Mutating a minibinder against a Toprim domain-containing protein

The target was a Toprim domain-containing protein from Burkholderiaceae.

Target sequence: MLSDIDRARAALFHLDAGCDRAEWIRIGMAAKAADLDVVDWIDWCASGANYGGERDARAVWRSFKPAGGIGAATLFRAAIDTGWSETSAARRPSPAPVRQREPEPEARTTLDPRWLAYWNSLGEVRDVGRAYLQARQCAIPPTDGDLRFDPAARHPAGYVGPCLVALVTDVASRKPISLHRTWINADGTKADVAPPRLLLGGHRKAGGAIRLWPDEALTQGLAIAEGIETALSLARVFQPAWALIDAGNLAKFPVLAGVESLLIGEDHDEAGARAAKACAIAWSSEDREARVAKSPVAGDDANDYLRRAA

Starting binder sequence: FLLIGAGKVFVLPVSRPGSDVLSALIFIEDDSPETREKVEKVVKRVRKQFPEYKVEVSVKELRQ

A model of the two together, with the target as the first chain:
């Protein structure tokens, strides 16, 4: 028998994401009321011809609030009205309508050798990369950490310019799994390209970290955050520091042997706050000191707060 | 309300699991009599302006 979440997911993916706007919104509100994850919502949206991209889908999902008459039952009712059967879903989840996007191929578990060679060719953070971090009240990480610099990296949008390049490694195995890139204007400001930050397509990010300080620098304390800049701003007061990419990785960050004190930089959104809380609870349950760095200003993360205070 | 000077005193609000009370961690660049005097002033200011904070002092070398 499928779990409630598995049943809700099956019902969602039976529905046509190419429906009109009003129905699309109703389905999304119902999916959220059924406790589906934003990832399920994004994947479903991507199956529709009107897909506006992950950023737009996340923003819309964040805006959904409980509304009278729209709940989990709304989702199941809509699916049943289009021919969905729970008995069929119990054997396997039903796919979305015919025009649904196919499931993505399984991501690479290790970094593509050509990308690893690129990483190996890069040098330390310097020039406008250093200026960019200093202007944002970030500590400059050590040269043997996993942040490097390309003075002329090509962005898919055609821009060629300075770029901070971070190696993503598996938290447990330390194996390279991806790269994270942040483009910078020649004057040291964030580049005008969209998006200004990219992870490699087709590569795993789950369970990854950016070891801004190498393992050898770990003592009994560690600071973590989703973003590189937030981690580096915390590093002004609490080193070593790592960036964990996204809220999912932060929420699931494992309790590390020998690390007794964890400082968690919270992002300004609800997903970031929930992730930081989950991580702190898990570490505290293993008798570690766990603290979440807060901003007293609504909407600011730790980086914004520290920059504003400077 | 935060006082952050170059290489002096940093104030960071934090929370812990299961606590409604915010703490204010205070980090110092070095542990000298001059720095300790500044910390005392900062602590008094934070407690006066934000009485809901539980103020904790952590002596830790800051990285620039």

All structures were computed rather than measured, and each change in binding reflects how a structure prediction model scored that variant's interface.

1. Mutating valine 14 to phenylalanine, in the binder's second strand, was predicted to weaken binding. Val14 had rested against target Arg291 and Val292, whereas Phe14 kept only Arg291. The binder shifted, bringing its Gln49 and Phe50 against the target loop around Pro296. The aromatic ring may have been too bulky to lie against the target strand. The starting design remained the current lead.

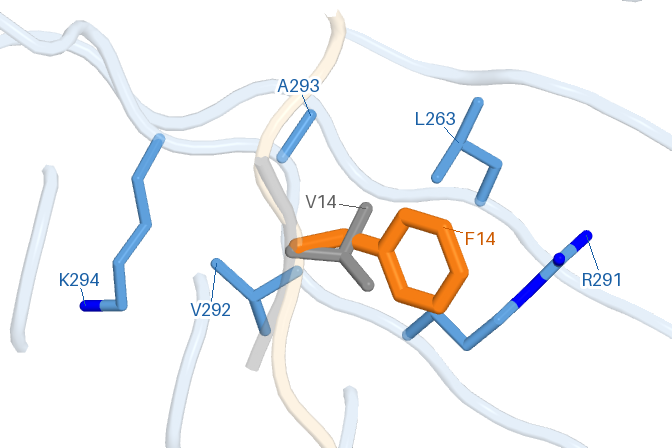
Valine 14 to phenylalanine, with the old side chain in gray, the new one in orange, and target Leu263 and Arg291 to Lys294 in blue. These views use one predicted model apiece and draw its polar contacts as dashes; the text follows the consensus of the predictions, so the two can differ.

2. With the mutation of isoleucine 4 to proline, in the first strand, predicted affinity increased. Ile4 had touched target Ala309, while Pro4 met Ala310. The binder repositioned, so that its Phe50 reached target Pro296 and its Pro17 left target Ile281. Proline restricts the backbone, and the benefit may have come from the altered placement more than from any single contact. This design became the current lead.

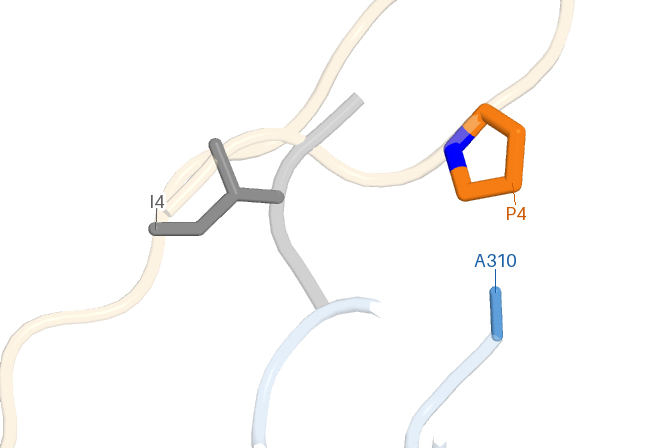
Isoleucine 4 to proline beside target Ala310, with the old binder superimposed on the new pose.

3. Changing phenylalanine 27 to leucine, in the third strand, reduced predicted binding. Both side chains lay against target Val237, but binder Phe10 lost its contact with target Arg236. The smaller leucine probably covered this hydrophobic spot on the target helix less fully than a broad ring did. Phe27 was retained.

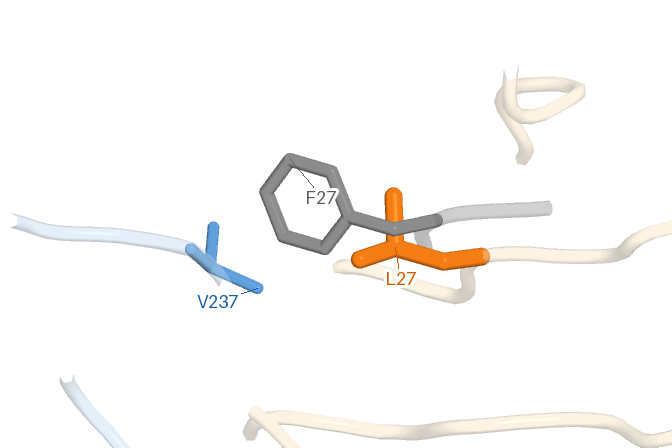
Phenylalanine 27 to leucine next to target Val237.

4. The mutation of leucine 3 to phenylalanine, in the first strand, left predicted binding essentially unchanged. Leu3 had only grazed target Ala309, and Phe3 found no consistent partner. Extra hydrophobic surface generally helps only when it is buried, which the ring apparently was not. The current lead stayed as it was.

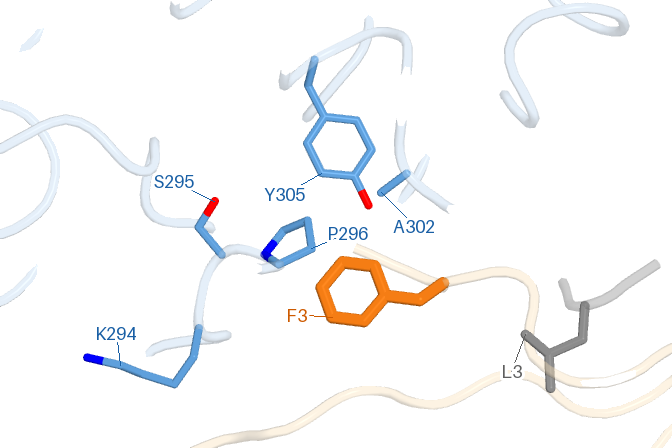
Leucine 3 to phenylalanine with target Lys294 to Pro296, Ala302 and Tyr305, the old binder overlaid on the new pose.

5. A design changing arginine 63 to lysine, near the binder's C terminus, was comparable to the current lead by the score. Arg63 had formed a hydrogen bond with target Gln239 in the starting design, but had no lasting contact in the current lead. Lys63 had none either, and it preserved the positive charge. Binder Phe1 gained contact with target Ala293 without evident benefit, and the mutation was not kept.

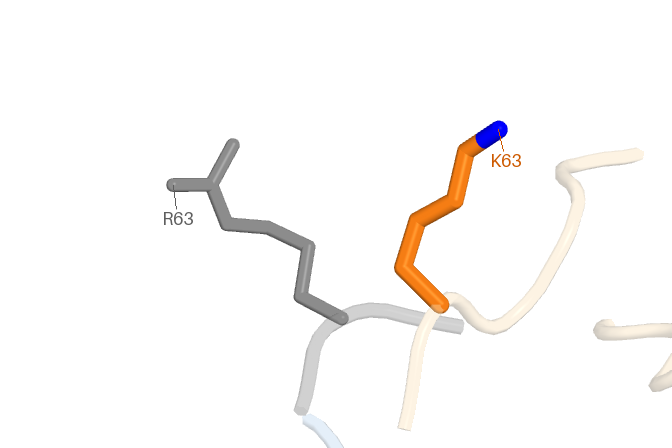
Arginine 63 to lysine, with no target residue near enough to be shown.

6. Mutating serine 23 to threonine, in the third strand, made no appreciable difference to predicted affinity. Neither residue engaged the target steadily, so the added methyl group presumably had nothing there to cover. Binder Pro17 regained its contact with target Ile281, but the current lead was not replaced.

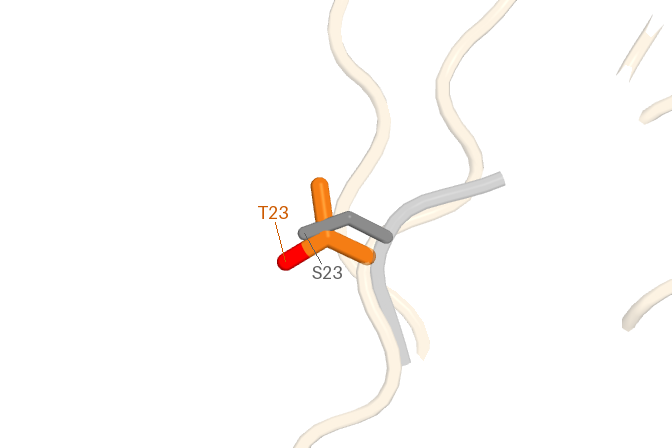
Serine 23 to threonine, with no target residue within drawing distance.

7. After the mutation of phenylalanine 1 to methionine, at the binder's N terminus, predicted binding was about the same. Phe1 had leaned on target Ala302, whereas Met1 made no persistent contact. That interaction, at the end of a chain, therefore seemed to contribute little. The current lead kept Phe1.

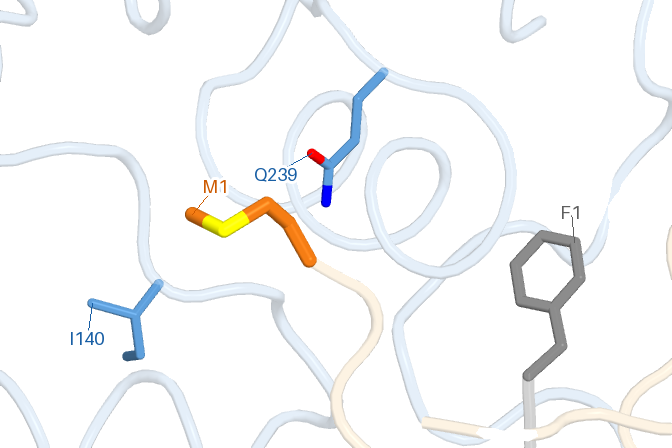
Phenylalanine 1 to methionine with target Ile140 and Gln239, the old binder superimposed on the new pose.

8. Valine 14 to phenylalanine was tried again, now alongside Pro4, and predicted affinity decreased sharply. Val14 had spanned target Arg291, Val292 and Ala293, but Phe14 touched only Arg291, and binder Leu12 also lost hold of target Ala293. Together with the first design, this suggested that a compact, beta-branched residue let the binder and target strands lie close, while a large ring disturbed their fit. Val14 stayed.

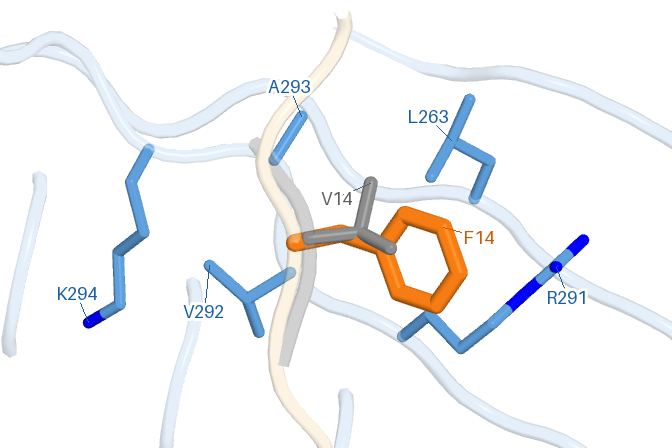
Valine 14 to phenylalanine among target Leu263, Arg291, Val292, Ala293 and Lys294.

9. The design carrying phenylalanine 27 to valine was inferior by the score. Val27 still touched target Val237. Elsewhere, binder Val14 exchanged target Val292 for Leu263, and binder Glu29 formed a salt bridge with target Arg236, yet these gains did not compensate. As with leucine, a smaller aliphatic side chain seemed a poor substitute for the ring, and the mutation was discarded.

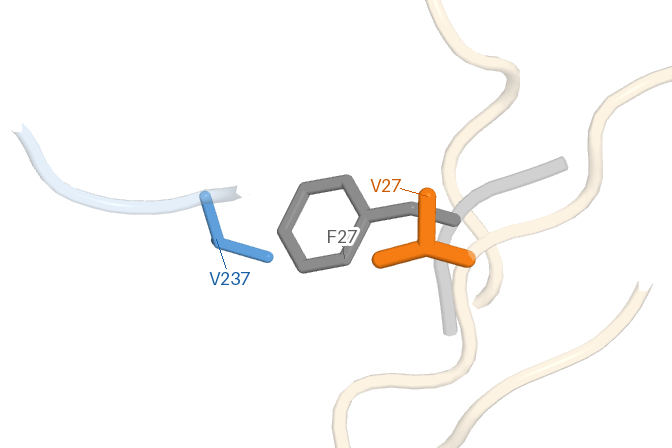
Phenylalanine 27 to valine next to target Val237.

10. Mutating serine 15 to threonine, in the second strand, was predicted to strengthen binding. Both residues made a backbone hydrogen bond with the backbone of target Val292, but Thr15 also lay against target Lys294. Binder Phe1 gained target Ala293, while binder Phe10 lost target Arg236. Threonine favors strand conformations, so it may have steadied the pairing while offering its methyl group to the hydrocarbon part of the lysine. This design, with Pro4 and Thr15, became the current lead.

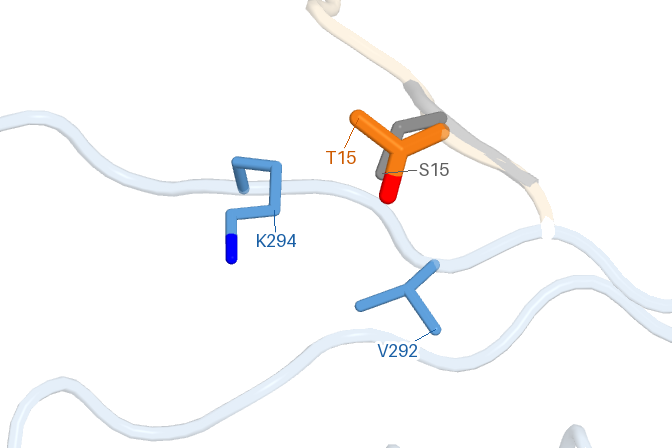
Serine 15 to threonine beside target Val292 and Lys294.

11. The next design combined phenylalanine 1 to methionine, proline 17 to valine and glutamine 49 to valine, and predicted binding was improved. Phe1 had by now been touching target Thr230, Ser233 and Leu234, with a backbone hydrogen bond to Ser233. Met1 traded these for target Gly265 and Glu266, while preserving contacts with Ala293 to Ser295. In the loop after the second strand, Pro17 had met target Ala280 and Ile281, whereas Val17 met Lys277 and Ile281. In the binder's helix, Gln49 had only brushed target Pro296 and Tyr305, but Val49 settled against Pro296, and neighboring Phe50 gained target Ser295. A nonpolar valine plausibly suited the proline ring, although no mutation could be credited individually. All three were carried into the current lead.

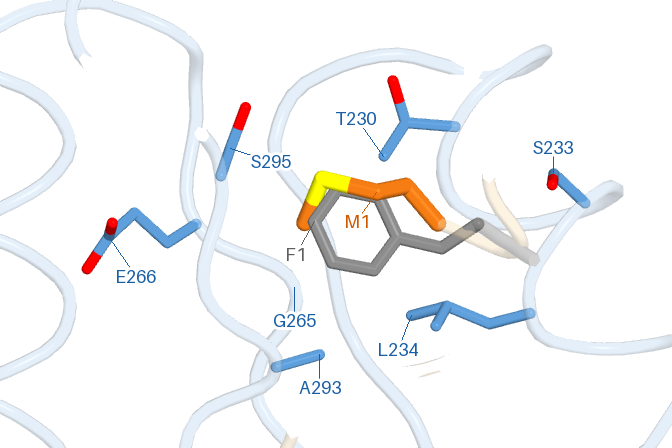
Phenylalanine 1 to methionine with target Thr230, Ser233, Leu234, Gly265, Glu266, Ala293 and Ser295.

12. Repeating leucine 3 to phenylalanine in this background left predicted affinity about level. Leu3 had rested on target Pro296, whereas Phe3 contacted Ser295, Asn303 and Leu306. Binder Met1, Pro4 and Leu12 also picked up contacts, while binder Phe50 lost target Ser295. The rearranged packing was apparently no more favorable than the old, and Leu3 was retained.

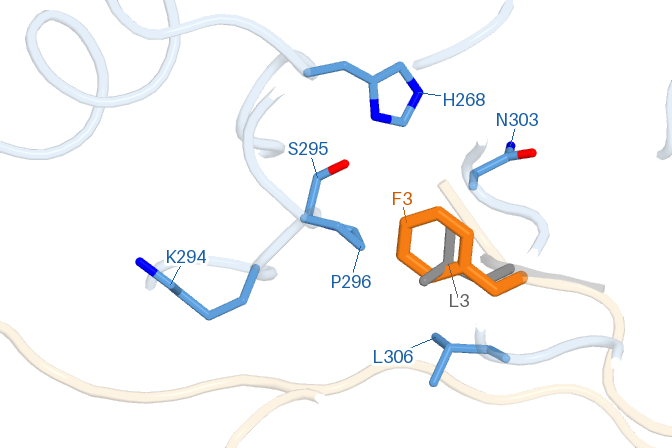
Leucine 3 to phenylalanine with target His268, Lys294 to Pro296, Asn303 and Leu306.

13. With alanine 6 to proline, in the first strand, predicted binding was effectively unchanged. Ala6 had lacked a regular partner, while Pro6 reached target Ala310. Binder Pro4 gained target Asn303 and Arg307, and binder Arg45 gained target Leu306, but binder Met1 withdrew from target Gly265, Glu266 and Ala293. Gains and losses may have cancelled, and the mutation was not adopted.

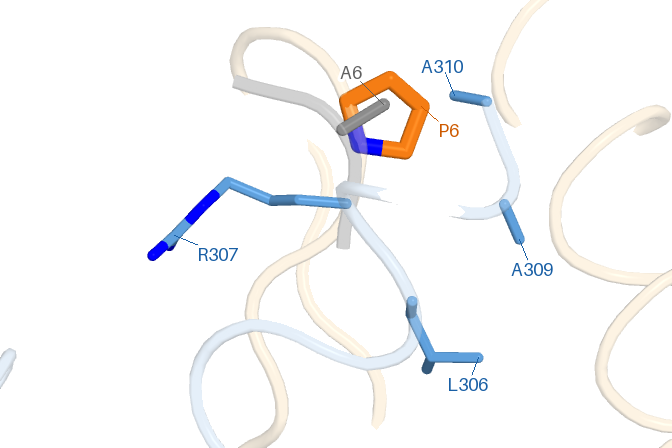
Alanine 6 to proline near target Leu306, Arg307, Ala309 and Ala310.

14. Changing phenylalanine 50 to asparagine, in the loop after the binder's helix, decreased predicted affinity. Phe50 had covered target Lys294, Ser295 and Pro296, but Asn50 only skimmed Lys294. Binder Met1 again lost target Gly265, Glu266 and Ala293, and new contacts from binder Leu12 and Arg16 did not make up the difference. A small polar amide probably could not replace the ring's broad nonpolar face against this loop. Phe50 was kept.

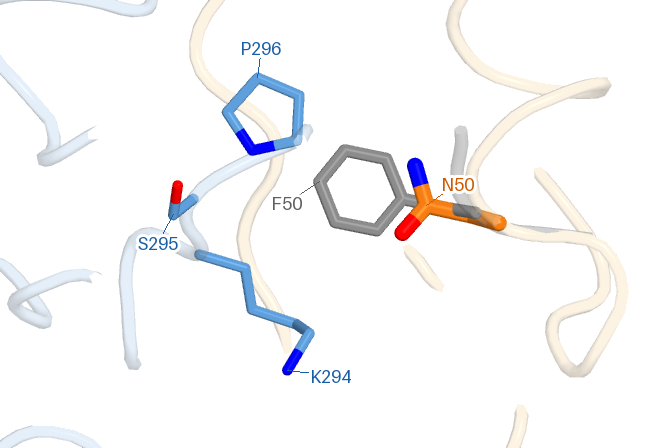
Phenylalanine 50 to asparagine beside target Lys294, Ser295 and Pro296.

15. The mutation of alanine 6 to arginine was predicted to weaken binding. Neither residue held a stable contact with the target, but the binder moved, its Phe10 gaining target Val237 and its Met1 losing target Gly265, Glu266 and Ala293. The same Met1 losses had accompanied proline at this position without a net penalty, so the contacts did not clearly explain the result. The current lead stood.

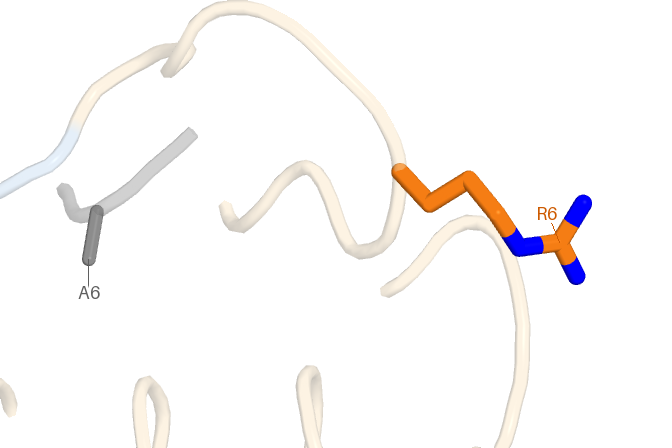
Alanine 6 to arginine, with the old binder overlaid on the new pose and no target residue close enough to appear.

The best design overall was design 11, which was far superior to the starting binder by the score and had a confidently predicted interface. It carried phenylalanine 1 to methionine, isoleucine 4 to proline, serine 15 to threonine, proline 17 to valine and glutamine 49 to valine.

Final binder sequence: MLLPGAGKVFVLPVTRVGSDVLSALIFIEDDSPETREKVEKVVKRVRKVFPEYKVEVSVKELRQ

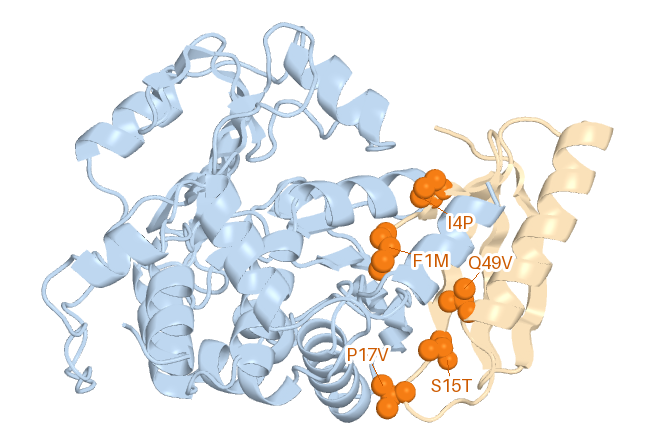
The final complex, with the target in pale blue, the binder in pale orange, and side chains that differ from the start as orange spheres.

The predictions favored a binder whose second strand paired with the target through backbone hydrogen bonds, from binder Pro13 to target Lys294 and from binder Thr15 to target Val292. Compact, beta-branched side chains suited this stretch, with valine at position 14 and threonine at 15. Aromatic rings supported the pairing, with binder Phe27 on target Val237 and binder Phe50 across target Lys294 to Pro296. Proline was preferred at binder position 4, perhaps for its effect on placement, while the nonpolar Met1, Val17 and Val49 were supported only as a group.

The predictions argued against a bulky ring at binder position 14, smaller aliphatic residues at 27, a small polar residue at 50 and arginine at 6. They were indifferent to the mutations tried at 3, 23 and 63. Close fit along the paired strands and retention of the aromatic contacts appeared to matter more than simply touching additional target residues.